Substitutions in a minibinder against the ribonuclease P protein component

The target was the ribonuclease P protein component from Gammaproteobacteria.

Target sequence: MKKFPNEFGRSRKMTEGDDFKSTIIKGDRQNFSNFSLYSYPNYIGRARLGISVSRKVSKKAVIRNQLKRIVRETFRTRAGRLQAVDCFFKFRPTKYVPNRLLIKQELIESFSKLENTKPSRGY

Starting minibinder sequence: PPESEERAAEYYRLELLLAVILGDEEAALSIARKAAAAAKKSPTEVMREIVERSEEIKTPEDLERLLQ

Every structure and every effect on binding described here was predicted by computation, and none was measured.

The first design changed Ala28 to Met in the binder's second helix, and it came out behind the starting sequence, the initial baseline, in the prediction. Methionine offers a long, flexible, nonpolar side chain where alanine has only a methyl group. Neither version could be placed on the target with confidence, however, so there were no dependable contacts to explain the difference.

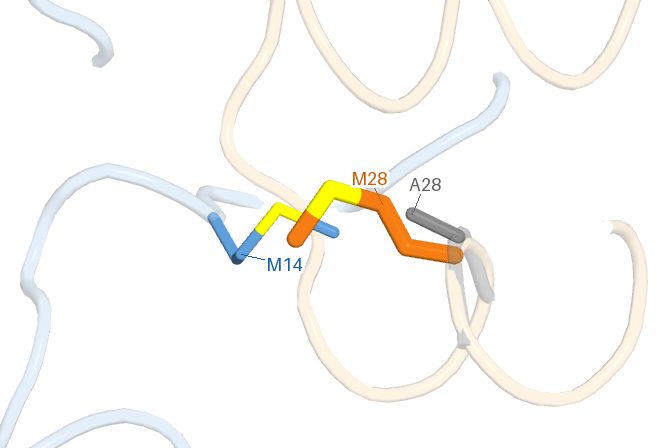
Ala28 to Met near the target's Met14, with the old binder laid onto the new pose; in the close-ups the old side chain is gray, the new one orange and target residues blue. In every panel, a dashed line is a polar contact in that particular model; the text follows the consensus of the predictions, so the two can differ.

Leu29 to Tyr in the second helix, together with Val51 to Phe in the third, was predicted to be harmful. Both substitutions replaced aliphatic side chains with larger aromatic rings. Such rings can bury plenty of surface if they find a suitable place, but the binding position remained uncertain and neither could be assigned a partner.

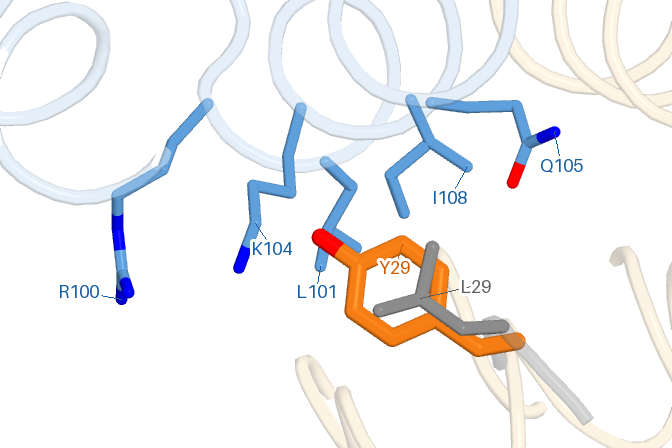
Leu29 to Tyr, with the target's Arg100, Leu101, Lys104, Gln105 and Ile108.

Another design combined Leu29 to Phe with Arg48 to Ile in the third helix. The calculation disfavored it. The pair made the binder more hydrophobic and removed a positive charge, without yielding a defined complex. Both aromatic replacements for Leu29 had now fared poorly, though each had a companion substitution that could have been responsible.

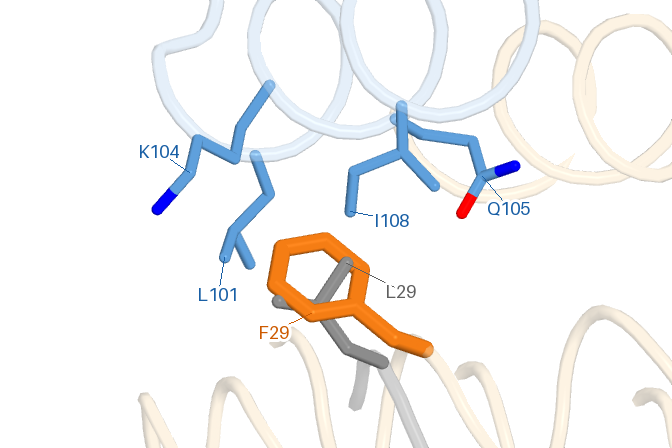
Leu29 to Phe, with the target's Leu101, Lys104, Gln105 and Ile108.

With Glu25 to Arg in its second helix, the binder was expected to bind more weakly than the baseline. This reversed a charge from negative to positive. The target is rich in lysine and arginine, so a poorer electrostatic match was a plausible cause, although there was no reliable model of the complex in which to check it.

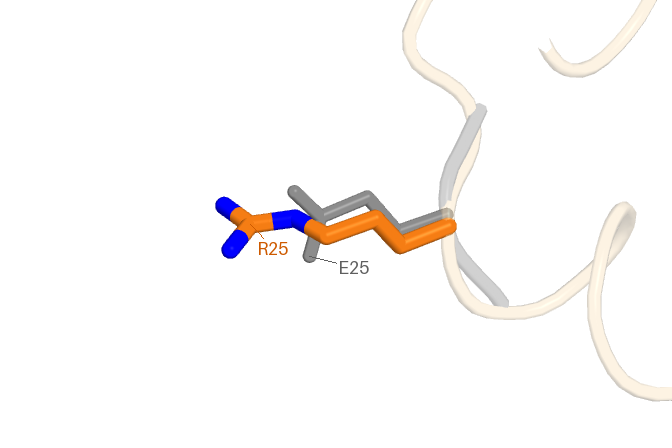
Glu25 to Arg, with the old binder laid onto the new pose and no target residue close enough to be drawn.

Glu52 to Pro and Glu55 to Gly, both in the binder's third helix, together came out behind in the prediction. Proline lacks the amide hydrogen needed for regular helical hydrogen bonding, and glycine makes the backbone more flexible. The pair may have weakened the helix, and it also removed two negative charges, but the docking stayed too doubtful to tell what mattered.

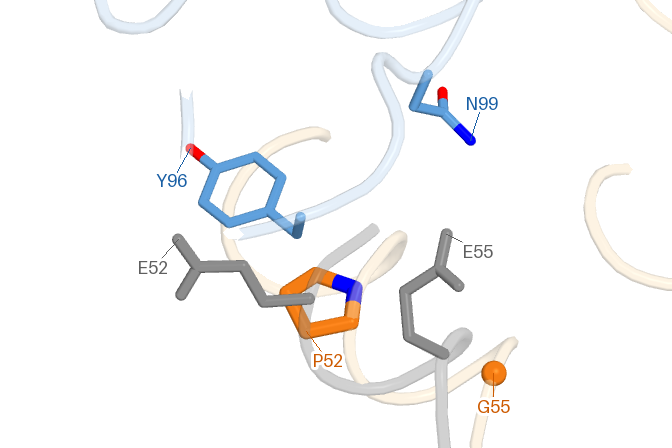
Glu52 to Pro and Glu55 to Gly, with the target's Tyr96 and Asn99.

In the same helix, Met47 to Tyr with Glu52 to Asp was predicted to be harmful. Tyrosine put a rigid ring in place of an adaptable chain, while aspartate kept the charge of glutamate with less reach and a lower preference for helices. No trustworthy interface emerged to account for the loss.

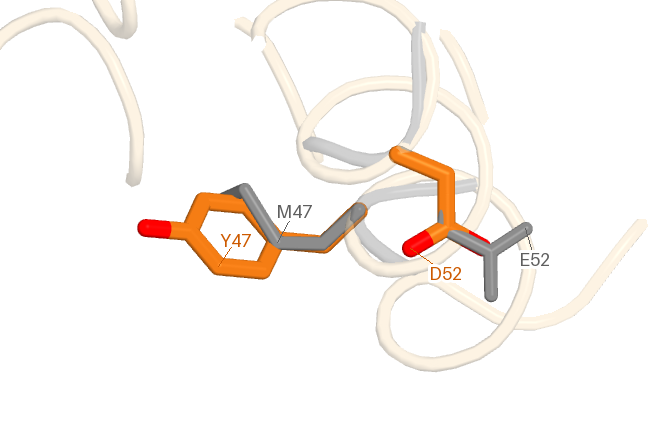
Met47 to Tyr and Glu52 to Asp, with the old binder laid onto the new pose and no target residue within drawing range.

The next design carried Thr44 to Ser and Val51 to Gly, and the calculation disfavored it. Both substitutions trimmed the binder's third helix: serine kept the hydroxyl but lost a methyl group, and glycine had no side chain at all. That left less nonpolar surface to offer, though with the complex unresolved no particular contact could be called lost.

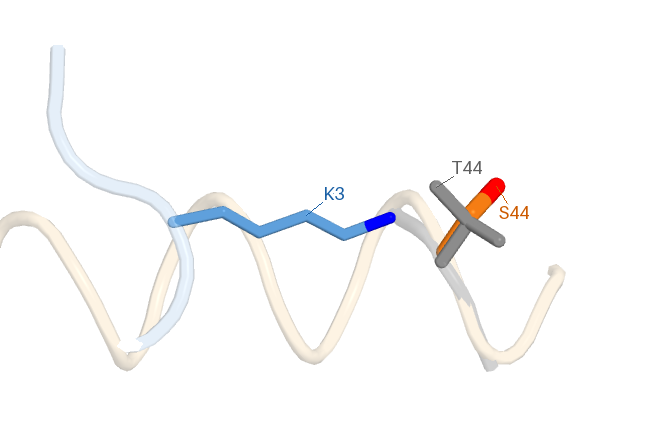
Thr44 to Ser near the target's Lys3, with the old binder laid onto the new pose.

Arg48 to Leu, made alone, gave what was expected to be a weaker binder. Leucine suits a helix, and removing a positive charge might have seemed useful against a basic target. Yet this design, like the one containing Ile48, did not settle into a definite position, and the reason for its decline remained unclear.

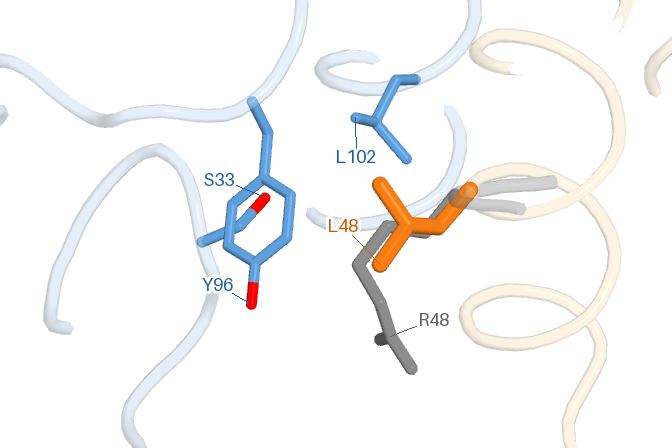
Arg48 to Leu, with the target's Ser33, Tyr96 and Leu102.

Leu29 to Gln with Ala32 to Leu, both in the second helix, was predicted to be harmless, leaving the design about level with the baseline. Here the model did give interpretable contacts. The binder's Leu32 rested against the target's Gln105, and its Gln29 just grazed the target's Ile108. In effect a leucine had moved about one turn along the helix, leaving a polar side chain beside a nonpolar target residue. With no clear advantage, the pair was not kept.

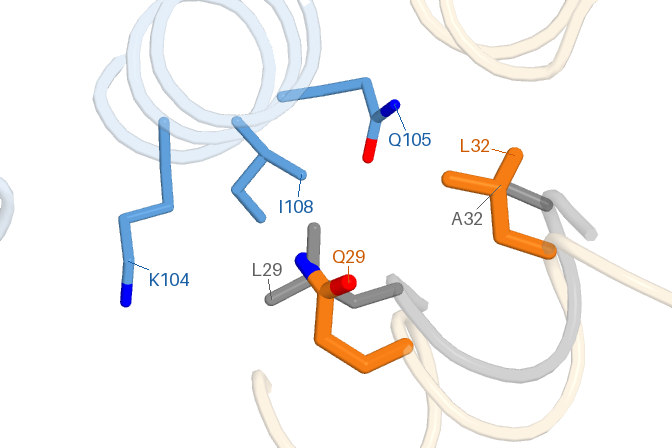
Leu29 to Gln and Ala32 to Leu, with the target's Lys104, Gln105 and Ile108.

Glu25 to Val came out behind in the prediction. Valine removed the charge and introduced a short, branched side chain that is less comfortable in a helix. The binding position was again undetermined, but since arginine had also been disfavored, loss of the binder's carboxylate was the simplest explanation common to both.

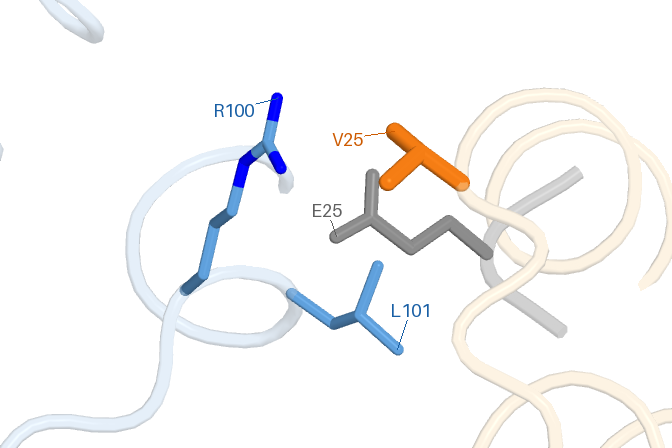
Glu25 to Val, with the target's Arg100 and Leu101.

A design pairing Glu25 to Ile with Glu55 to Lys was disfavored by the calculation. It removed one negative charge from the binder and reversed another, which would be expected to suit a basic target poorly. That reading agreed with the other substitutions at position 25, but there were no reliable contacts to support it or to divide the effect between the two sites.

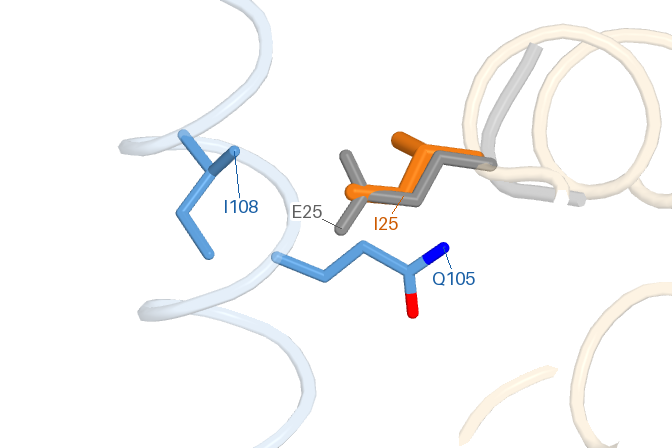
Glu25 to Ile near the target's Gln105 and Ile108, with the old binder laid onto the new pose.

Glu10 to Arg in the first helix, combined with Glu55 to Tyr in the third, was predicted to be helpful. Where the baseline had lacked a defined position, this design had one. The binder's Tyr55 lay against the target's Tyr96 and made a hydrogen bond to the backbone of the neighboring Val97. Tyrosine suits such a loop, since its ring can cover another aromatic residue while its hydroxyl can reach an exposed backbone group. Arg10 had no persistent contact with the target, making Tyr55 the likelier contributor, although neither was tested alone. Two acidic residues had been lost, so overall charge was evidently not the whole story. Both substitutions entered the new baseline.

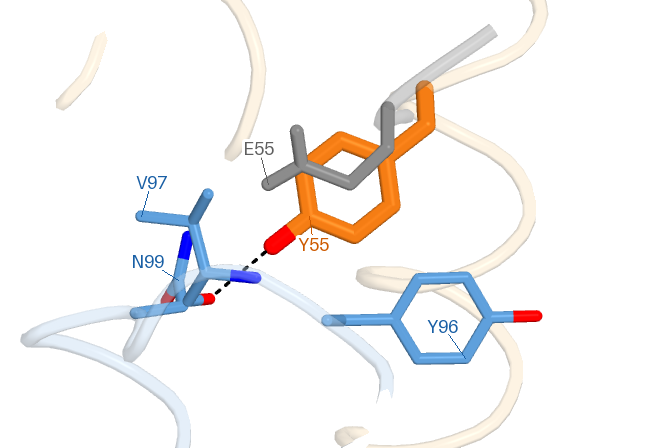
Glu55 to Tyr, with the target's Tyr96, Val97 and Asn99.

On that background, Thr44 to Val with Glu52 to Leu came out behind in the prediction. The binder's Thr44 had leaned on the target's Glu106 and hydrogen-bonded to its Glu109. Valine, similar in shape but without the hydroxyl, touched the target's Phe32, Gln105, Glu106 and Glu109 and lost the hydrogen bond. The binder's Pro43 also gained contact with the target's Gln105, while Leu52 lay against the target's Tyr96 as Glu52 had. The wider contact probably failed to compensate for putting a nonpolar group beside two carboxylates, though Leu52 may have shared in the loss. The baseline was unchanged.

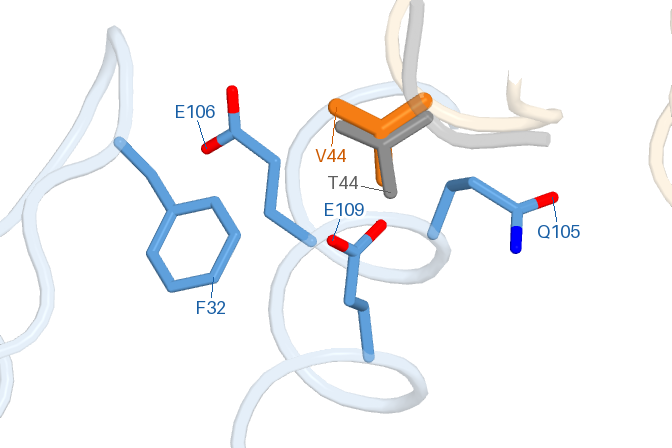
Thr44 to Val, with the target's Phe32, Gln105, Glu106 and Glu109.

Glu52 to Gly on its own was predicted to be very harmful. In the baseline, the binder's Glu52 had rested against the target's Tyr96, and with glycine the whole complex became uncertain again. Removing the side chain took away that contact and probably loosened the helix one turn from Tyr55. Leucine had preserved the contact, which suggested that a substantial, helix-friendly side chain mattered more to holding the position than the charge did.

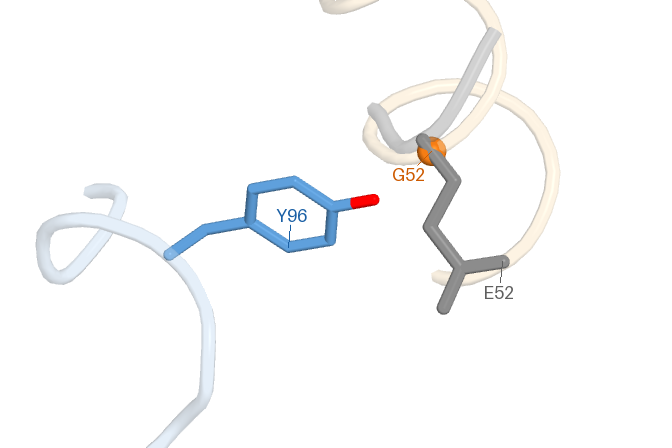
Glu52 to Gly, with the target's Tyr96.

Gly23 to Asp, in the loop between the binder's first two helices, was strongly favored by the calculation. Glycine had made no lasting contact with the target, whereas aspartate formed a salt bridge with the target's Arg100. The binder's nearby Glu25 also paired with that arginine, so the result was a small acidic cluster facing a basic patch. As this was a single substitution, the large predicted gain could be assigned to Asp23, most plausibly through its new charge pair. This design became the baseline.

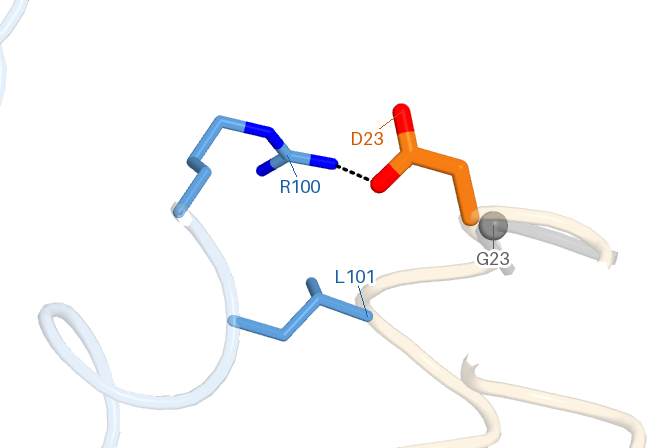
Gly23 to Asp, with the target's Arg100 and Leu101.

The design with Glu25 to Gln and Met47 to Trp was expected to be a much weaker binder. In the baseline, the binder's Glu25 had formed salt bridges with the target's Arg100 and Lys104 while lying against Leu101, and Met47 had nestled among the target's Leu101, Leu102 and Gln105. After the substitutions, the binder could no longer be placed reliably. Glutamine kept the length of glutamate but could not form salt bridges, and tryptophan may have been too bulky and rigid for the space methionine filled. Either could have caused the loss, and neither was retained.

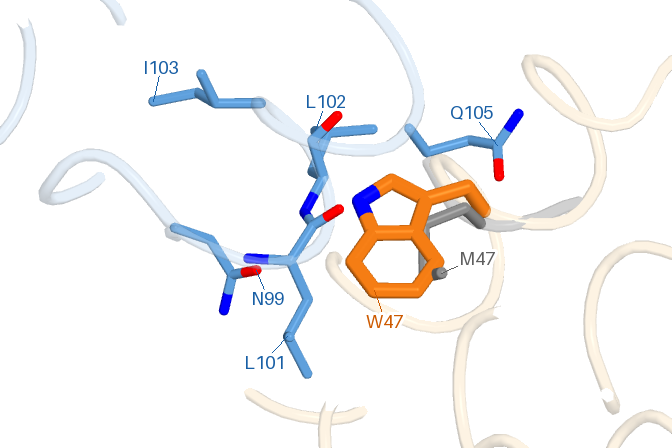
Met47 to Trp near the target's Asn99, Leu101, Leu102, Ile103 and Gln105, with the variant laid onto the earlier design's pose.

Ala27 to Pro with Ile31 to Gly, both in the second helix, came out ahead in the prediction. Neither position made a consistent contact with the target before or after. The gains appeared elsewhere: the binder's Ala28 now touched the target's Leu101, and its Thr44 added a hydrogen bond to the target's Gln105. Proline is often tolerated near the start of a helix, and removing the isoleucine may have let the helices shift a little. Still, glycine usually destabilizes a helix, and the contacts did not show how the improvement arose or which substitution produced it. Both were kept.

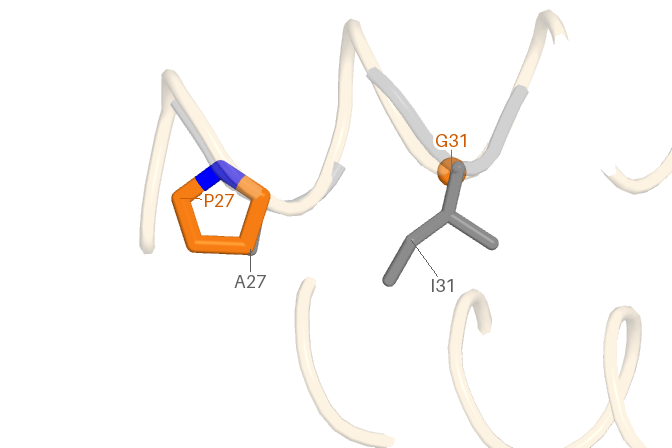
Ala27 to Pro and Ile31 to Gly, with no target residue close enough to be drawn.

That design was the best of the run. It carried Glu10 to Arg, Gly23 to Asp, Ala27 to Pro, Ile31 to Gly and Glu55 to Tyr, had a confidently modelled interface, and came out far ahead of the starting sequence in the prediction.

Final minibinder sequence: PPESEERAARYYRLELLLAVILDDEEPALSGARKAAAAAKKSPTEVMREIVERSYEIKTPEDLERLLQ

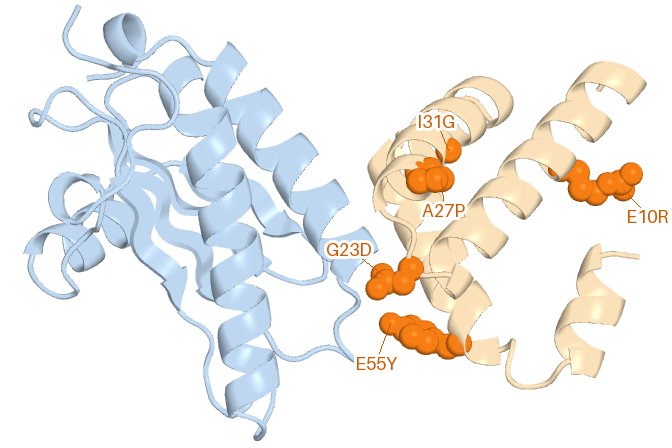
The whole final complex, with the target in pale blue, the binder in pale orange and the side chains that differ from the start as orange spheres.

Taken together, the predictions favored a binder that covered the target's helix from Arg100 to Glu109 and the loop just before it. At the basic patch of Arg100 and Lys104, they favored carboxylates at binder positions 23 and 25. Asp23 held the target's Arg100 through both a salt bridge and a backbone hydrogen bond, and Glu25 paired with both basic residues.

The middle of the modelled interface was largely nonpolar. The binder's Val20, Ala28 and Met47 gathered around the target's Leu101, while Met47, Arg48 and Val51 covered its Leu102, with Val51 also reaching Asn99. The binder's Leu29 lay across the target's Lys104, Gln105 and Ile108. At one edge, the calculation appeared to prefer a small hydroxyl-bearing residue, Thr44, to hydrogen-bond with the target's Gln105 and Glu109. At the other, it favored a full helical side chain at binder position 52 and a tyrosine at 55 against the target's Tyr96, with the tyrosine also bonding to the backbone of Val97.

The predictions argued most directly against losing the acid at binder position 25, putting glycine at 52, enlarging Ala28 to methionine or replacing Arg48 with leucine. Aromatic rings at 29, 47 and 51 and valine at 44 were also disfavored, though only in combination with other substitutions. Overall, the calculation preferred acids facing the target's basic residues, modestly sized nonpolar side chains over its leucines, and hydrogen-bonding partners at both edges.